The binder covers a largely helical surface of a quorum-sensing-regulated virulence factor from Gammaproteobacteria, where charged and polar side chains lie among hydrophobic ones and a few strand residues complete the site. The binder is an antibody Fv, numbered sequentially along each chain and not by an antibody scheme. All structures and all effects of replacements here are computed, not measured.

Target: MLRPTALTLCLLLPATALAASLKDYELTRMLEKVAKESSIGTPRAINEDILDQGYTVEGNELINHLSVRTSHAQQMRAHPDAVRNQLLGSVCSNRGFRQLLAQGAVLRYQFSEYQSNRPVTTERYRAADCNL

Starting design: VH: QVQLVQSGAEVKKPGSSVKVSCKASGYSFSLSFIHWVRQAPGQGLEWMGEINVLLDTTDYNQRFKGRVTITADESTSTAYMELSSLRSEDTAVYYCARPLGFLPTAMHIWGQGTLVTVSS VL: DIVMTQTPLSLSVTPGQPASISCRSSQSIVDLFGKYFFHWYLQKPGQSPQLLIYEGSTRASGVPDRFSGSGSGTDFTLKISRVEAEDVGVYYCMQSTISGITFGQGTKLEIK

Predicted starting complex, target first:
Amino acid sequence: MLRPTALTLCLLLPATALAASLKDYELTRMLEKVAKESSIGTPRAINEDILDQGYTVEGNELINHLSVRTSHAQQMRAHPDAVRNQLLGSVCSNRGFRQLLAQGAVLRYQFSEYQSNRPVTTERYRAADCNL
Amino acid sequence: QVQLVQSGAEVKKPGSSVKVSCKASGYSFSLSFIHWVRQAPGQGLEWMGEINVLLDTTDYNQRFKGRVTITADESTSTAYMELSSLRSEDTAVYYCARPLGFLPTAMHIWGQGTLVTVSS
Amino acid sequence: DIVMTQTPLSLSVTPGQPASISCRSSQSIVDLFGKYFFHWYLQKPGQSPQLLIYEGSTRASGVPDRFSGSGSGTDFTLKISRVEAEDVGVYYCMQSTISGITFGQGTKLEIK
């Protein structure tokens, strides 16, 4: 009568790790679908200063790649907390982003200077950032 | 071509319920929100609620005080809106509508509308 | 709820003339990057609403370039550079934040 005990102990340890791994895998696959769909019609101007270059996925991170006009990039580098706080409002107001965050996704905003591709800033948001 | 096709017109008595269906044809049903919007005769548009089909999560306009229930059946690509405790002021055309994807919020595709008449 | 107030509620325009419709939100609905939770719809007589302008200024597929949208803070404008007979109908603004979706009252456009 030791078969259930040995299998139970083995299943408890690898099953817990396997369940977490499968949940992460399923989330990554969902994010890949969202990224593909959300990249349709890019590159697209958001405003005079910012170009939406589309989305990619790395692990459980959905990444929006953005190009910024040089003069605006300098202002963003000078005020990183302001950029983060203003983006937070935008992220937490979007029903789709909030649901992705609630599923354990990380939303990453990756800003690069137009043409040069110099890094400007990278901002990450998690469920806790929107009180989820 | 992506289309939303709704069930036919209904005539209901006050106090009863109505369930309107919205069948999607196309490849993106599971990656979208489905919204329900109504329009009383000669009036404007009123949002009733939404369902995220992928996550099976809902959000409702509280003005309906819990009388609206929105569901989806992914296997048939069909969303449903049920409005209970019908009153004469619930006489309206009921639309389903959806955005083009998971992140857009504009309602790009609209059903043809379903007239629900509540007569006393 | 975020209230969307349209002006005018009715508009009569001679064909070929411009038209302008305003919509004001009771709270800010513009995100940091100009990605607006703000959209315009046209409902032609006897039809379902159709998306006209989304995210403040982007024309939906098939919408002529005589339609344009703009906005700042809480004030948004739809312009038609030259009104045509096919433009008759009711125009609605909409906000789509997580506070719940709300529409303006509608602006009925007619041809003189």

Each variant is made from, and compared with, the template, meaning the best design so far.

The first variant has phenylalanine in place of light-chain Ile98, a CDR-L3 residue that rests against target Ser93, Asn94, Arg95 and Arg98 and shares a backbone hydrogen bond with Ser93. The replacement is predicted to make the binder more potent, and it joins the template. The ring keeps the hydrogen bond and lies against target Ser93 and Arg98, perhaps offering the arginine a broader, flatter surface.

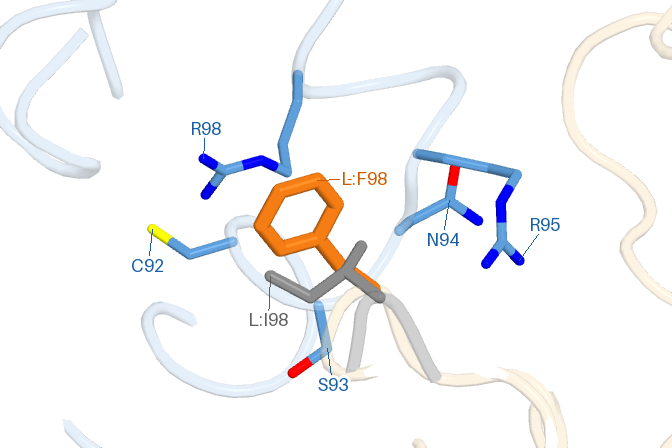
Phenylalanine (orange) in place of light-chain Ile98 (gray), with target Ser93, Asn94, Arg95 and Arg98 (blue). Each close-up shows one of several predicted models, with close polar atoms joined by dashes; the text counts only contacts that most of the models share.

Next comes tyrosine in place of that light-chain Phe98, the partner of target Ser93 and Arg98. Predicted binding is about unchanged from the template, so phenylalanine stays. Tyrosine keeps the same contacts and also reaches target Arg95, suggesting that either ring serves and the hydroxyl adds little.

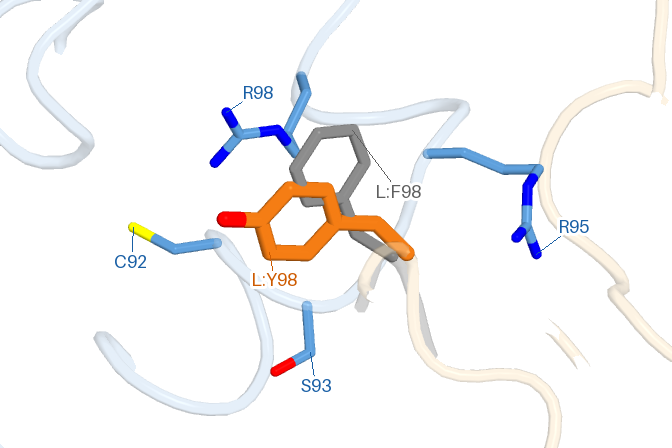
Tyrosine in place of light-chain Phe98, with target Ser93, Arg95 and Arg98.

In CDR-H1, aspartate goes in place of heavy-chain Phe33, which sits against target Arg95, Gly96 and Gln99. This variant's predicted affinity sinks below the template's. Aspartate makes no lasting contact, and target Arg95 changes partners, gaining a salt bridge to heavy-chain Asp59 but losing its hydrogen bond to light-chain Ser96. A nearby negative charge apparently cannot substitute for the ring's packing.

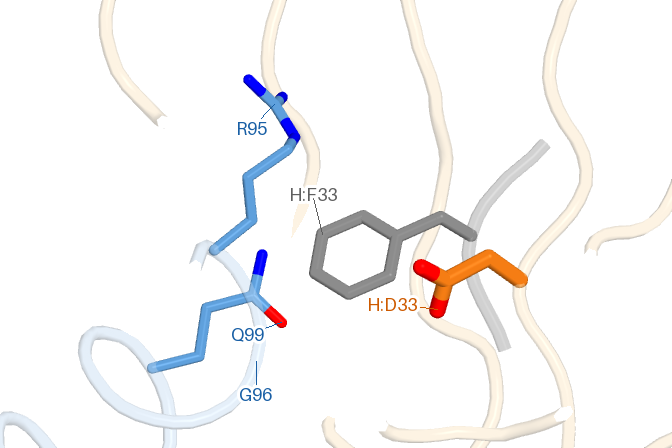
Aspartate in place of heavy-chain Phe33, with target Arg95, Gly96 and Gln99.

Arginine in place of heavy-chain Glu50 changes a CDR-H2 residue that lies against target Arg95 and forms a salt bridge with it. The modelled complex is far weaker. No reliable pose emerges, but the likely cause is that two positive charges now meet where opposite charges pair in the template.

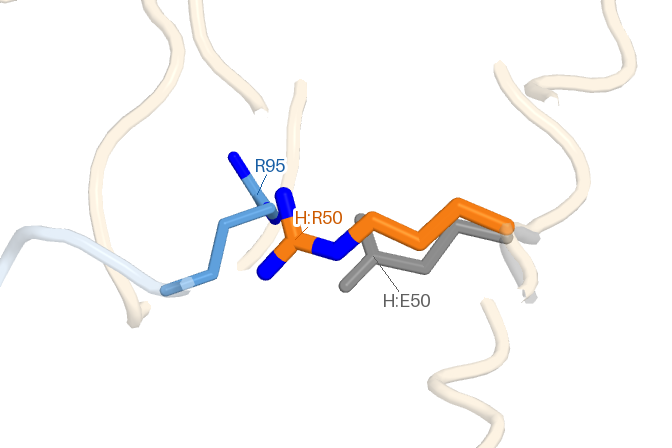
Arginine in place of heavy-chain Glu50, overlaid on the template's pose, with target Arg95.

Another variant puts tyrosine in place of heavy-chain Phe33, the ring beside target Arg95, Gly96 and Gln99. Its computed affinity comes out behind the template's. Tyrosine still touches target Arg95 and hydrogen-bonds to Gln99, but it leaves Gly96, while heavy-chain Leu103 and light-chain Ser96 lose backbone hydrogen bonds to the target. Accommodating the hydroxyl may shift a closely fitted region.

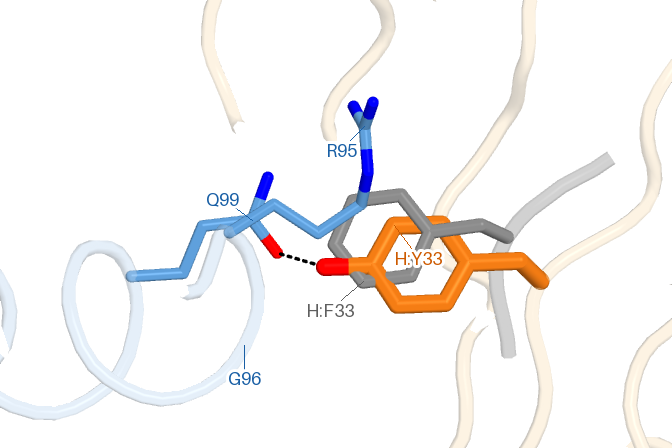
Tyrosine in place of heavy-chain Phe33, with target Arg95, Gly96 and Gln99.

In CDR-L3, alanine goes in place of light-chain Ser96, whose backbone hydrogen-bonds to target Arg95. The prediction is a less potent binder. That bond disappears, as does the contact between light-chain Ile101 and the same arginine. Since alanine has the same backbone, serine's hydroxyl may act indirectly by holding the loop in shape.

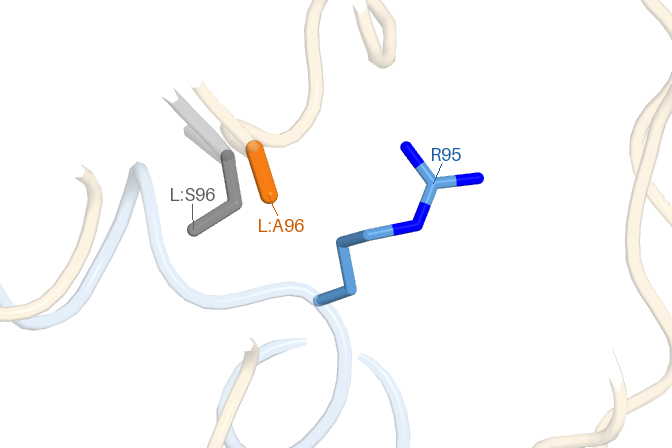
Alanine in place of light-chain Ser96, with target Arg95.

Isoleucine in place of light-chain Phe33 alters a CDR-L1 residue that touches target Ile46. The computed result is a regression from the template. Isoleucine instead meets target Ile50, Leu87, Tyr109 and Phe111. These are suitable hydrophobic partners, so the contacts alone do not explain the loss.

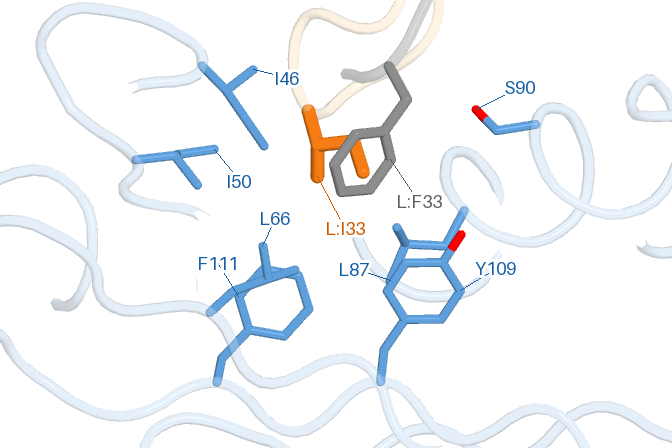
Isoleucine in place of light-chain Phe33, with target Ile46, Ile50, Leu87, Tyr109 and Phe111.

In the same loop, lysine goes in place of light-chain Tyr36, which has no persistent contact with the target. Expected affinity drops far below the template's, and the variant cannot be placed with confidence. The tyrosine may support the loop, or the added positive charge may be repelled by nearby target Arg44.

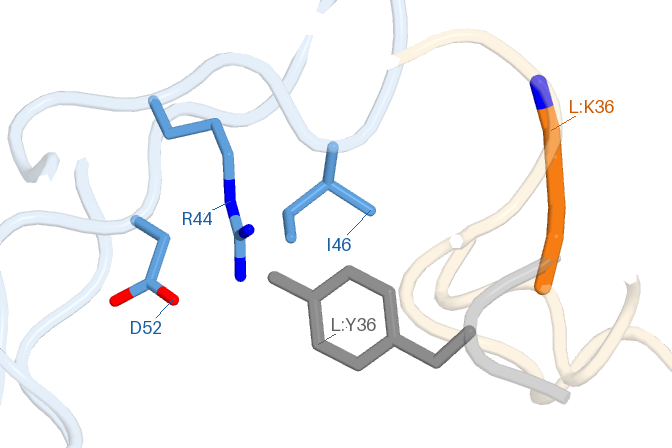
Lysine in place of light-chain Tyr36, overlaid on the template's pose, with target Arg44, Ile46 and Asp52.

In CDR-H3, asparagine goes in place of heavy-chain Gly101, which only grazes target Glu37. With this replacement the predicted complex is much weaker. Asparagine merely brushes target Glu37 and Ile40. Heavy-chain Tyr27 gains a hydrogen bond to target Glu37, but heavy-chain Leu103 comes away from target Val34 and Gly96, suggesting that the added side chain displaces the loop.

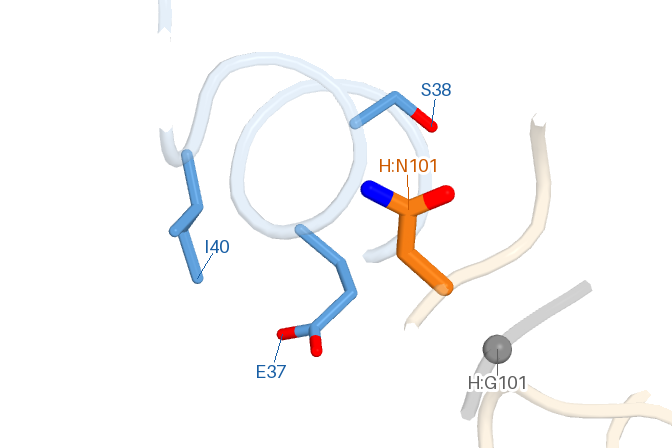
Asparagine in place of heavy-chain Gly101, with target Glu37, Ser38 and Ile40.

Alanine in place of heavy-chain Gly101 adds just a methyl group at that glancing contact with target Glu37. Set against the template, its modelled affinity comes out behind. Alanine does settle against the glutamate, so the cost plausibly lies in the loop, which may need glycine's small size or backbone freedom.

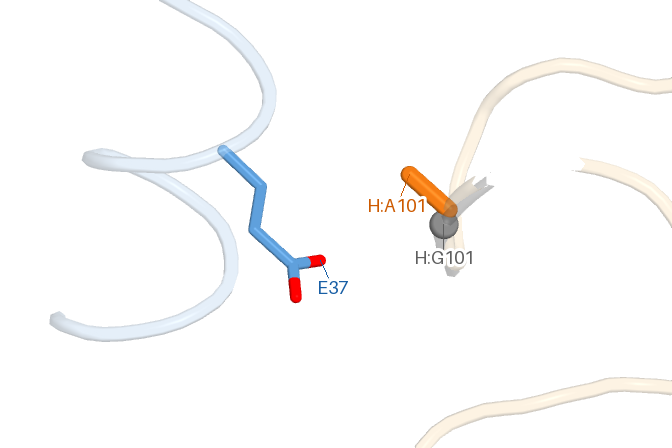
Alanine in place of heavy-chain Gly101, with target Glu37.

In CDR-H2, aspartate goes in place of heavy-chain Asn52, which lightly touches target Gln99. This renders the binder more potent in the prediction, and the variant becomes the template. Aspartate's contact with the glutamine is just as light, leaving the gain unexplained. Its charge might suit the neighbourhood of target Arg95 and Arg98.

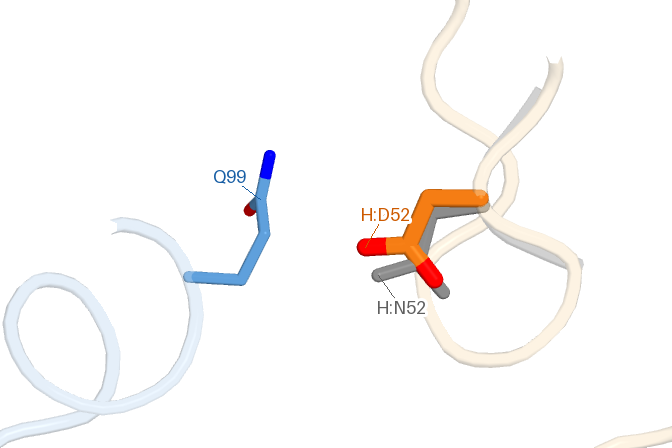
Aspartate in place of heavy-chain Asn52, with target Gln99.

Proline then goes in place of heavy-chain Phe33, which in this template covers target Arg95 and Gly96. Predicted binding shows a large regression. Proline finds no stable contact, heavy-chain Leu55 parts from target Gln103, and heavy-chain Leu103 loses target Val34 and its hydrogen bond to target Asn94. Removing the aromatic ring and constraining the backbone probably both contribute.

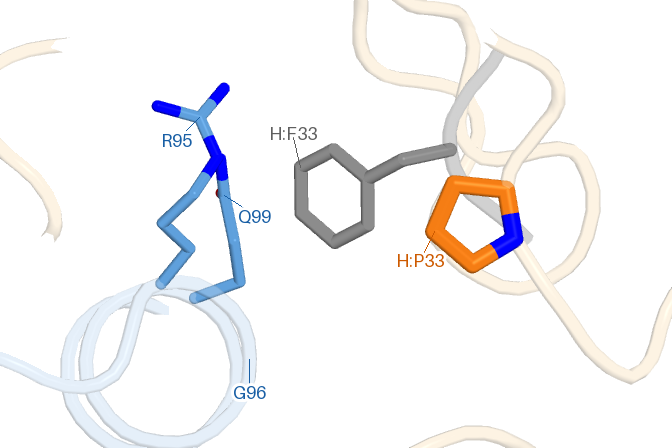
Proline in place of heavy-chain Phe33, with target Arg95, Gly96 and Gln99.

Glutamate in place of light-chain Phe98 changes a residue now lying against target Ser93, Arg95 and Arg98, with its backbone bonded to Ser93. The variant's computed affinity sinks far below the template's. There is no trustworthy pose to inspect, but the position seems to need a packing surface more than a charge opposite to the arginines.

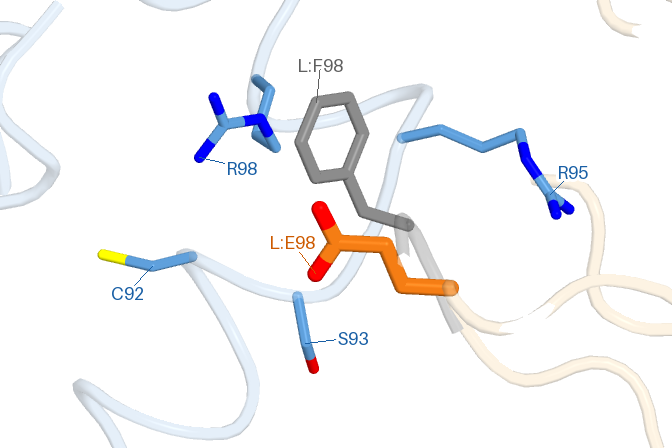
Glutamate in place of light-chain Phe98, with target Ser93, Arg95 and Arg98.

Also in CDR-L3, glutamine goes in place of light-chain Ile101, which leans on target Arg95. The complex is expected to be far weaker. Glutamine still touches the arginine, though light-chain Thr97 loses its packing against target Ser93. Such small shifts hardly account for the drop, but a flexible polar chain may be a poorer support than a branched hydrophobic one.

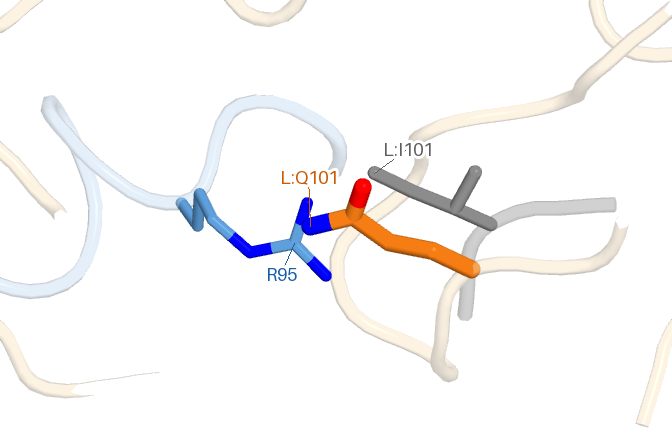
Glutamine in place of light-chain Ile101, with target Arg95.

Isoleucine in place of light-chain Phe33 recurs on the current template, where the ring meets target Ile46, Leu87 and Tyr109. Its predicted affinity comes out far behind. Isoleucine trades target Ile46 for Phe111, and light-chain Leu32 loses target Leu87. Both isoleucine variants give up target Ile46, hinting that the ring spans this hydrophobic patch better.

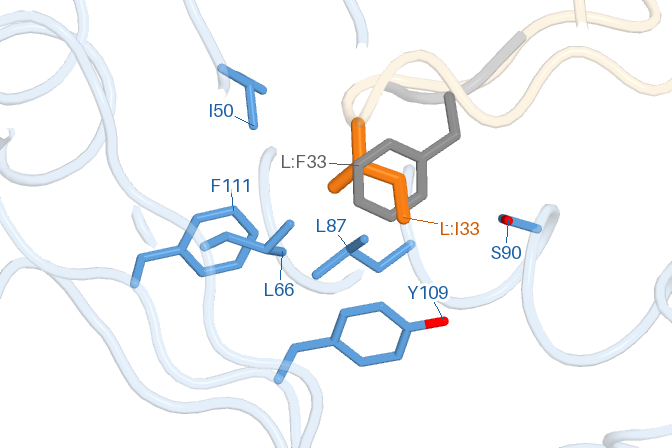
Isoleucine in place of light-chain Phe33, with the template overlaid on the variant's pose beside target Ile50, Leu87, Tyr109 and Phe111.

In CDR-H3, tyrosine goes in place of heavy-chain Phe102, which contacts target Val34, Gly96, Gln99 and Leu100 and makes a backbone hydrogen bond to target Glu37. The replacement is predicted to make the binder far more potent, and it is kept. Tyrosine retains that bond and the packing against target Gly96 and Leu100, with no new partner to explain the gain. Its hydroxyl may suit a partly exposed position.

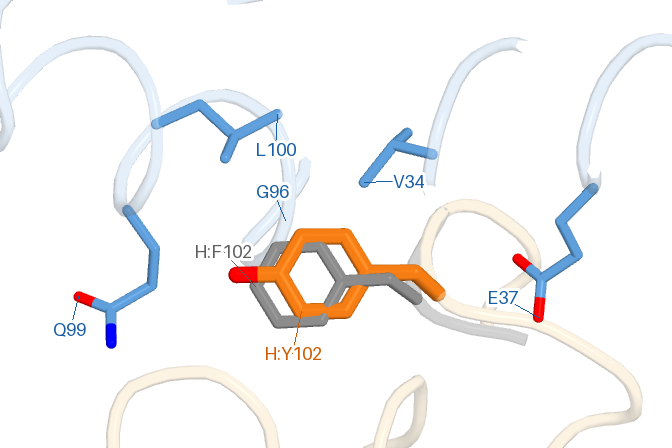
Tyrosine in place of heavy-chain Phe102, with target Val34, Glu37, Gly96, Gln99 and Leu100.

The best design overall carries light-chain Phe98, heavy-chain Asp52 and heavy-chain Tyr102. Its interface is modelled with confidence, and its predicted binding is far better than the starting design's.

Final design: VH: QVQLVQSGAEVKKPGSSVKVSCKASGYSFSLSFIHWVRQAPGQGLEWMGEIDVLLDTTDYNQRFKGRVTITADESTSTAYMELSSLRSEDTAVYYCARPLGYLPTAMHIWGQGTLVTVSS VL: DIVMTQTPLSLSVTPGQPASISCRSSQSIVDLFGKYFFHWYLQKPGQSPQLLIYEGSTRASGVPDRFSGSGSGTDFTLKISRVEAEDVGVYYCMQSTFSGITFGQGTKLEIK

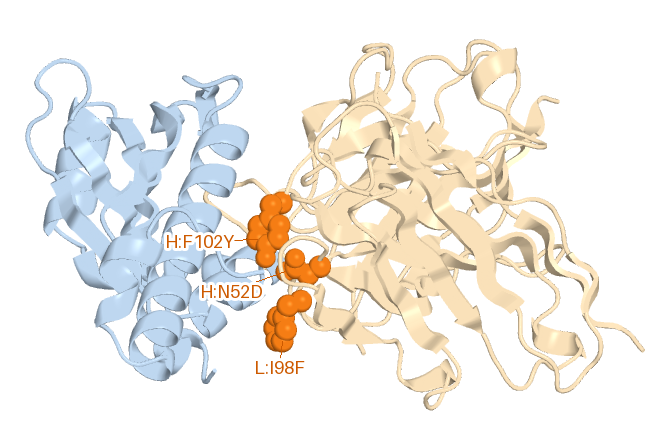
The whole final complex, with the target pale blue, the binder pale orange and the replaced side chains as orange spheres.

The predictions favor a binder that encloses target Arg95, using an acid at heavy-chain 50, phenylalanine at heavy-chain 33, hydrophobic isoleucine at light-chain 101, and backbone hydrogen bonds from light-chain Ser96 and Thr97. Around this centre they favor aromatic rings: phenylalanine or tyrosine at light-chain 98 against target Ser93 and Arg98, phenylalanine at light-chain 33 on the patch around target Leu87, and tyrosine at heavy-chain 102 over target Gly96 and Leu100. Heavy-chain Leu103 adds packing against target Val34, Tyr55 and Phe97, and aspartate is preferred to asparagine at heavy-chain 52, where it hydrogen-bonds to target Gln99 in the final model.

The predictions disfavor a positive charge facing target Arg95, acids in place of the rings beside it, and tyrosine or proline at heavy-chain 33. They also favor keeping heavy-chain Gly101 and light-chain Tyr36, which appear to matter despite making little or no contact with the target.